# Fitting a nanobody to an acyl carrier protein

The binder covers a largely hydrophobic helix and a neighbouring, partly acidic loop on an acyl carrier protein from Eubacteriales. All structures and outcomes here are computed by a model, so they are plausible but unconfirmed by experiment.

Target: MDRNEILNKLREIFSDKLKIVSNPEMVNESTNLSTDYNIDSMKVISLIVELEELFGISIDSEDITIETLTEVGKLITFIENGK

Starting nanobody: QVQLVESGGGLVQAGGSLRLSCAASGNLRGIQIVGWYRQTPGSQRELVATIDAIDLIFAGNTNYVDSVKGRFTISGDNAKNTVYLQMSSLKPEDTAVYYCNLLNIPFITRRVSSYWGQGTQVTVSS

Predicted complex (target, then binder):
Amino acid sequence: MDRNEILNKLREIFSDKLKIVSNPEMVNESTNLSTDYNIDSMKVISLIVELEELFGISIDSEDITIETLTEVGKLITFIENGK
Amino acid sequence: QVQLVESGGGLVQAGGSLRLSCAASGNLRGIQIVGWYRQTPGSQRELVATIDAIDLIFAGNTNYVDSVKGRFTISGDNAKNTVYLQMSSLKPEDTAVYYCNLLNIPFITRRVSSYWGQGTQVTVSS
């Protein structure tokens, strides 16, 4: 799965599942969910569950930081590397 | 490592009440977000409610999805390291396996850990 495919799937999660983004096309690799959107604890938990189900990644390891989860470019790199 | 044990599920009549418990064992430093999820067969898990903690001290920041507002209450007992979901005015639509999830975000490393319980069945009869 290339970076553009991952980005498009993240746009669907942010818009359709989490409802934190009204215009998914504005989401790009420089987007920061914490500063650019109103993300709360329910949305953080939901994001993690959606990532695990869609990409098959495991968050129960200590290999990902909260910053990586909320910085779209870093999140794409994490997913691309299979972590 | 943290272990989560859910309890309190069972069979209850519509309009009834039930209290779920999620007991956490282990030591944690940082910010925690504890959530209750529920799942019916063939569906994704649905978030129900969350409560925030610092060093497993539940200070009362709580959130609910709209479908349970006014009927369910999430709370913590700091002496027992336990999170409760008090469910009232139960409906058949609330029938599901209920799961407890804990996210831990340590202050220094900030590496996220996610822990799940085994689940407890809630069945609401009409």

Numbering runs sequentially along each chain rather than by an antibody scheme. Mutations are always in the binder, and each candidate is built from and compared with the current lead, initially the starting nanobody.

## 1. N104D

What does a negative charge at this CDR3 position do?

Prediction: Binding stays about the same. Neither asparagine nor aspartate touches the target steadily, which may explain the indifference, although binder V112 loses contact with target L69. The mutation is not kept.

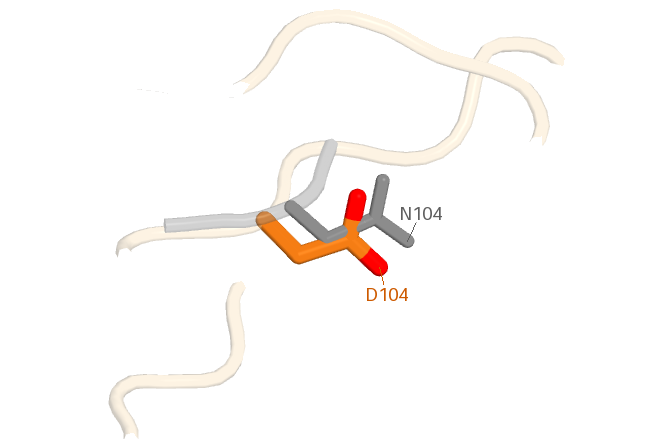
N104D has no target residue near enough to draw; close-ups show old side chains in gray, new ones in orange and target residues in blue. These views use one predicted model apiece and draw its polar contacts as dashes; a bond that most other predictions lack is treated as absent in the text.

## 2. T109Q

How does a longer polar side chain fare in CDR3?

Prediction: It is expected to diminish binding. Threonine only grazes target T65, so contacts do little to explain why the candidate cannot be placed reliably.

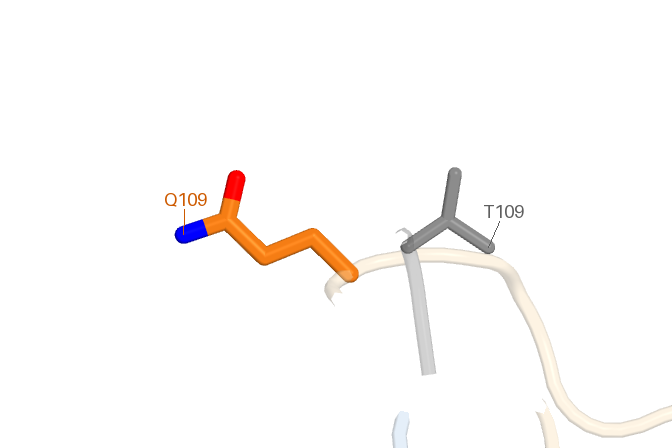
T109Q, with no target residue within drawing range.

## 3. V112G and S114F

What if CDR3 sheds one side chain and enlarges another?

Prediction: Binding is diminished. V112 packs against target I59, I66 and L69 and hydrogen-bonds backbone to backbone with I64, while S114 touches I59. The new pose is uncertain; lost valine packing or a bulky ring could be responsible.

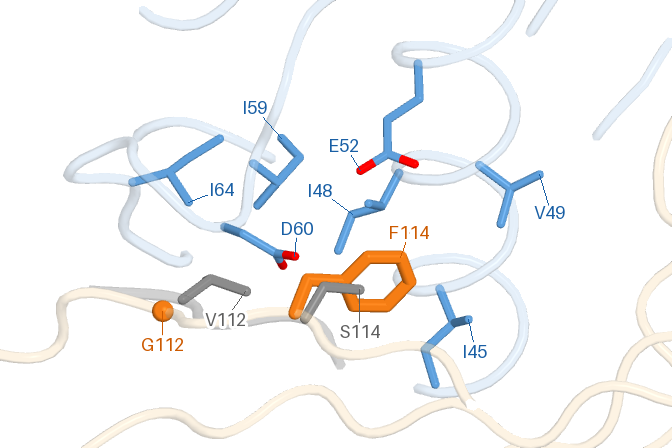
V112G and S114F near target I45, I48, I59 and I64.

## 4. D52Y and N101Q

What follows from tyrosine in CDR2 and glutamine in CDR3?

Prediction: The pair is predicted to diminish binding. D52 hydrogen-bonds to target S41, whereas N101 merely brushes I45. Losing that bond is a plausible cause, but the mutations come together and yield no dependable pose.

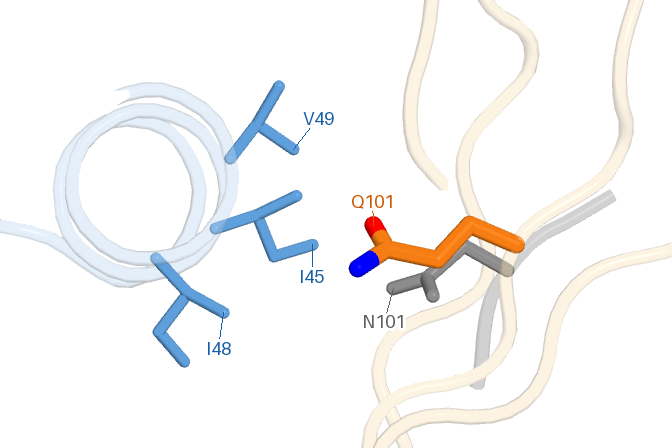
N101Q beside target I45, I48 and V49.

## 5. I33Y and L103M

How do tyrosine in CDR1 and methionine in CDR3 compare with branched side chains?

Prediction: Modelled binding falls. I33 rests on target S41 and I45, and L103 on I45 and I48. The candidate's placement is unclear, but one or both replacements may fit this helix less snugly.

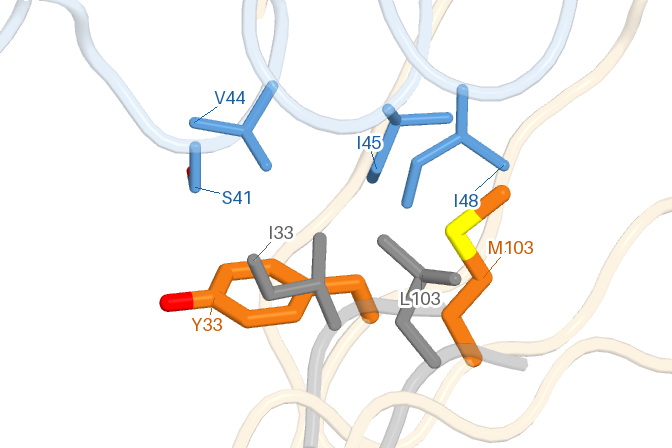
I33Y and L103M with target S41, V44, I45 and I48.

## 6. S113T and S114G

What happens when neighbouring CDR3 serines become threonine and glycine?

Prediction: This candidate is computed to diminish binding. S113 skims target I59 and S114 packs against it. Glycine might give up packing or loosen the loop, though the pose is unresolved and threonine could contribute.

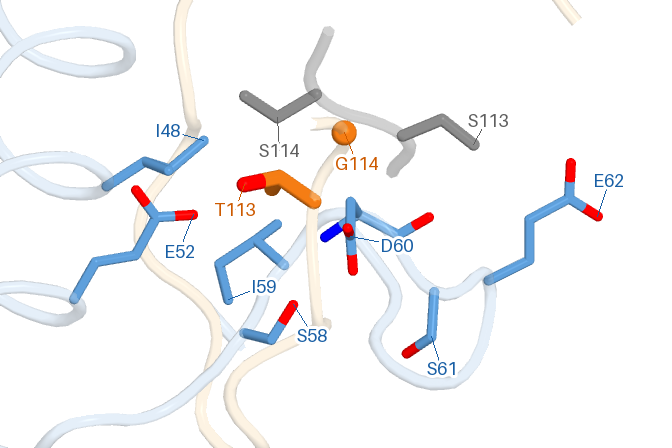
S113T and S114G, laid onto the earlier design's pose, near target I59, D60 and E62.

## 7. R110D

What does reversing a CDR3 charge do?

Prediction: The reversal diminishes binding. R110 forms a salt bridge with target E67, packs on I66 and E67, and makes a backbone hydrogen bond with I66. No trustworthy pose emerges, but aspartate would probably repel E67.

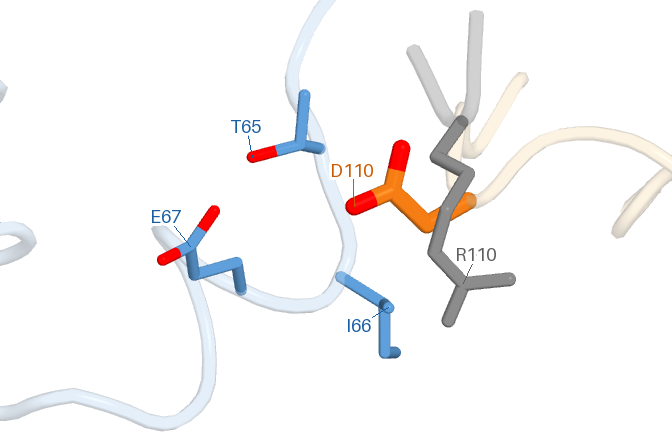
R110D near target T65, I66 and E67.

## 8. S113G and Y115R

How do glycine and arginine fare late in CDR3?

Prediction: Together they are predicted to boost binding. Y115 has no steady partner, whereas R115 forms a salt bridge with target D60. Position 113 shifts its light touch from I59 to D60, and binder S114's backbone gains a hydrogen bond to D60. Charge pairing and glycine's flexibility may both help. This candidate becomes the current lead.

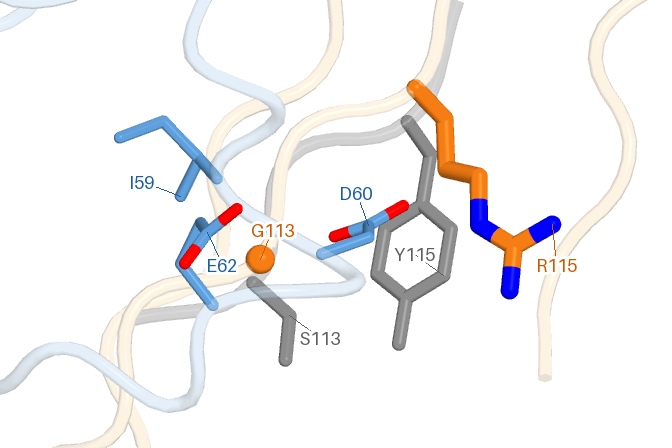
S113G and Y115R with target I59, D60 and E62.

## 9. I105P

What is the effect of proline within CDR3?

Prediction: Binding drops sharply. I105 packs against target I66, a natural hydrophobic pairing. Proline may remove that contact or bend the loop, although the model cannot settle on a pose.

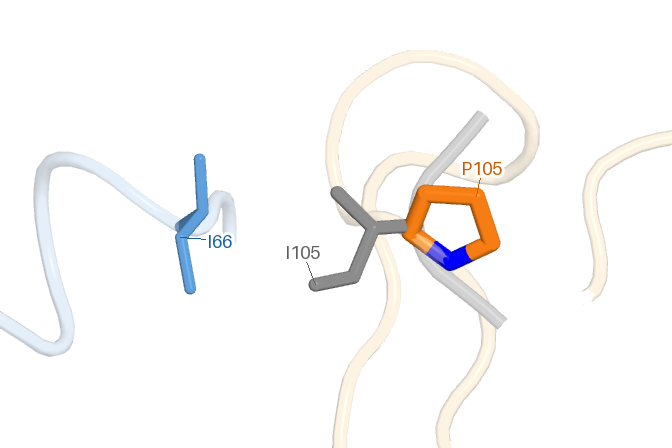
I105P, laid onto the earlier design's pose, beside target I66.

## 10. S114L

What if this CDR3 serine becomes leucine?

Prediction: A large boost to binding is expected. Serine touches target I59 and bonds to D60 through its backbone; leucine instead packs against I45 and I48, probably burying more of the hydrophobic helix. Elsewhere, binder I33 trades target V44 and I45 for M42, binder L103 gains S41, and binder Y37 loses V49. The current lead now includes S114L.

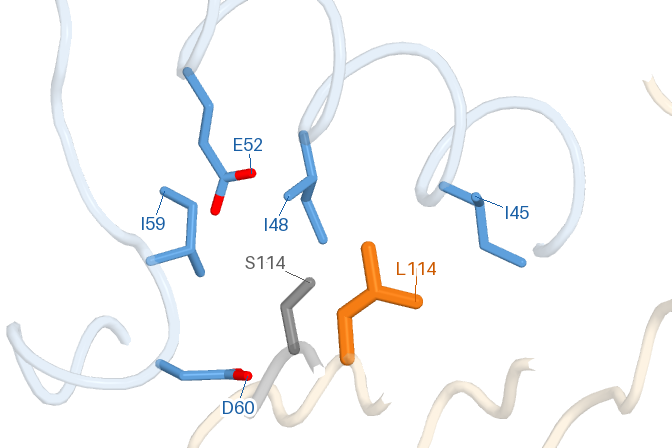
S114L among target I45, I48, I59 and D60.

## 11. R110H and L114R

How do histidine and arginine serve at these CDR3 positions?

Prediction: They greatly diminish binding. Histidine is unlikely to preserve R110's salt bridge with target E67, and arginine puts a charge where L114 meets target I45 and I48. Either could matter, and the resulting pose is doubtful.

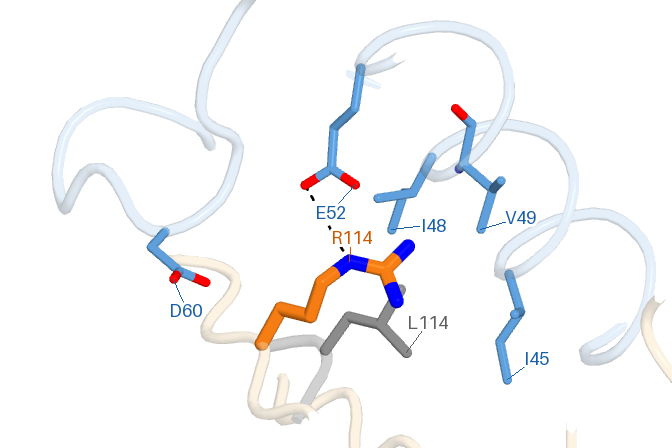
L114R near target I45, I48, E52 and D60.

## 12. R110Q and G113I

What do glutamine and isoleucine bring to CDR3?

Prediction: The combination is predicted to diminish binding. Q110 only brushes target I64 and T65, losing arginine's bonds to I66 and E67. I113 grazes target I59 and D60, where glycine has no steady contact. Helix packing also rearranges. The lost bonds are a likely cause, though neither mutation is isolated.

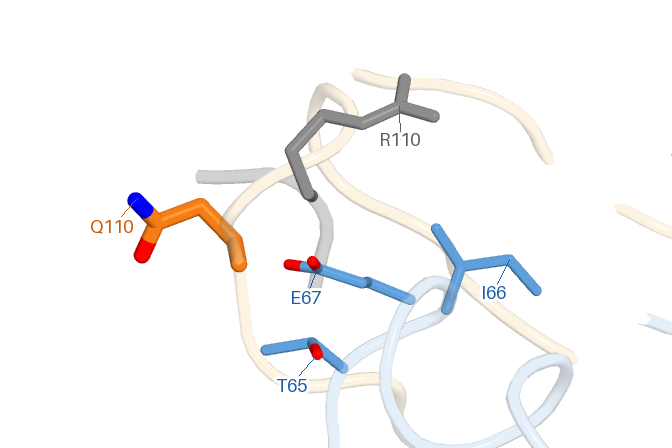
R110Q beside target T65, I66 and E67.

## 13. L103Q

What happens when this CDR3 leucine becomes glutamine?

Prediction: Computed binding falls steeply. In the current lead, L103 lies against target S41, V44 and I45. The new placement is unreliable, but a polar amide probably suits this mostly hydrophobic patch poorly.

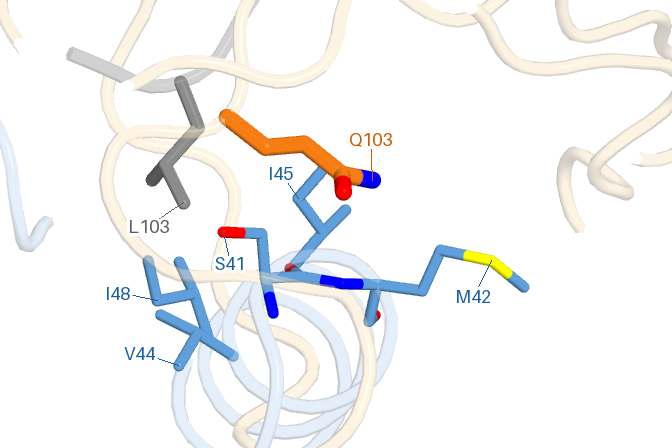
L103Q, laid onto the earlier design's pose, near target S41, V44, I45 and I48.

## 14. L103H and R111K

How does CDR3 respond to histidine and lysine?

Prediction: Binding is strongly diminished, with no clear pose. R111 only skims target I64 and T65, and lysine keeps its charge. Suspicion therefore falls on histidine replacing leucine against the helix, though the pair cannot prove it.

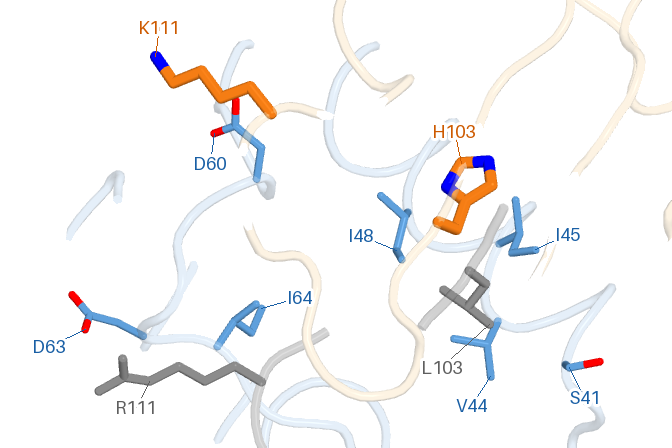
L103H and R111K near target V44, I45, I48 and I64.

## 15. L103S

What about a small side chain at the same position?

Prediction: Serine is expected to diminish binding greatly. It is probably too short and polar to replace leucine against target V44 and I45, although its pose remains undetermined.

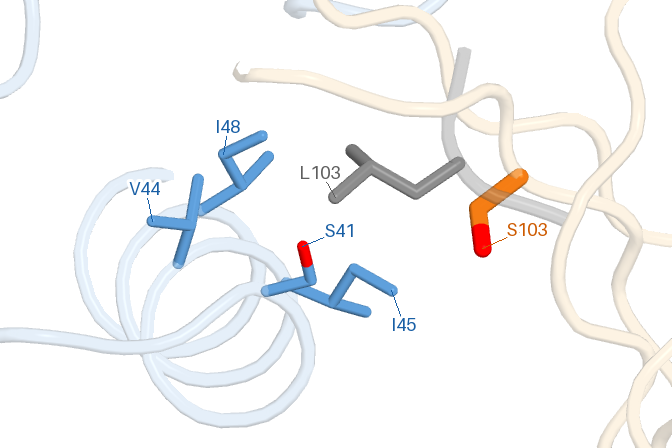
L103S with target S41, V44, I45 and I48.

## 16. D55N

What does removing a CDR2 charge do?

Prediction: It boosts binding, although neither residue touches the target steadily. Binder Q44 gains a hydrogen bond to target K17, binder Y37 regains V49, and binder I33 returns from M42 to I45, while L103 loses target S41. Less repulsion from the acidic target is possible, but direct contacts offer no explanation. This candidate becomes the current lead.

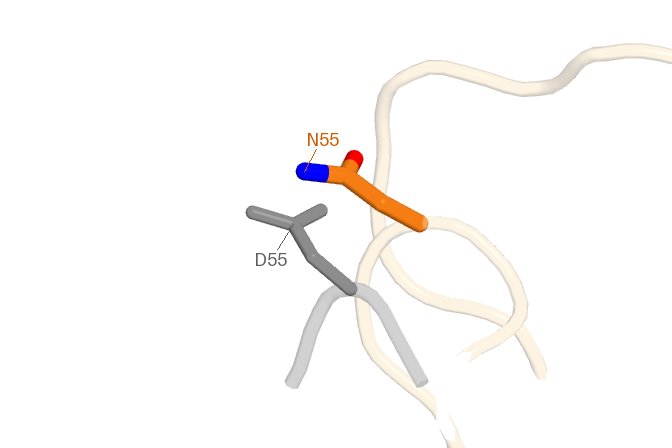
D55N, with no target residue close enough to show.

## What this target wants

The best design carries D55N, S113G, S114L and Y115R. It has a confidently modelled interface and is predicted to bind far better than the starting nanobody.

Final nanobody: QVQLVESGGGLVQAGGSLRLSCAASGNLRGIQIVGWYRQTPGSQRELVATIDAINLIFAGNTNYVDSVKGRFTISGDNAKNTVYLQMSSLKPEDTAVYYCNLLNIPFITRRVGLRWGQGTQVTVSS

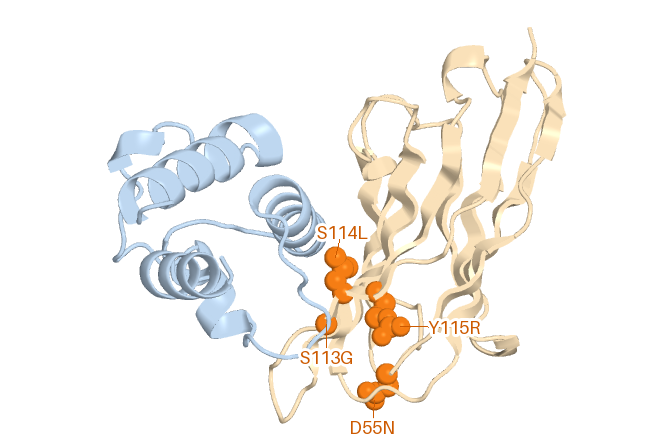
The whole final complex, with the target in pale blue, the binder in pale orange and mutated side chains as orange spheres.

The predictions favor branched hydrophobic side chains on the target helix, especially binder L103 and L114 against target I45 and I48, with binder I33 alongside. Binder Y37 and W116 cover target V49, while binder L47, T50 and N63 surround target M42. Binder D52 supplies a hydrogen bond to target S41.

Along the target loop and the short helix beyond, they favor binder I105 and V112 against target I66, backbone hydrogen bonds from binder positions 110, 112 and 114, and arginine at 110 facing target E67. Neutral N55 is preferred to aspartate. G113 and R115 help as a pair, though the salt bridge to target D60 is not among the final modelled contacts.

The clearest things to avoid are polar residues at binder position 103, proline at 105 and a negative charge at 110. Glycine at 112 and arginine at 114 also look unfavorable, but each appears only alongside another mutation.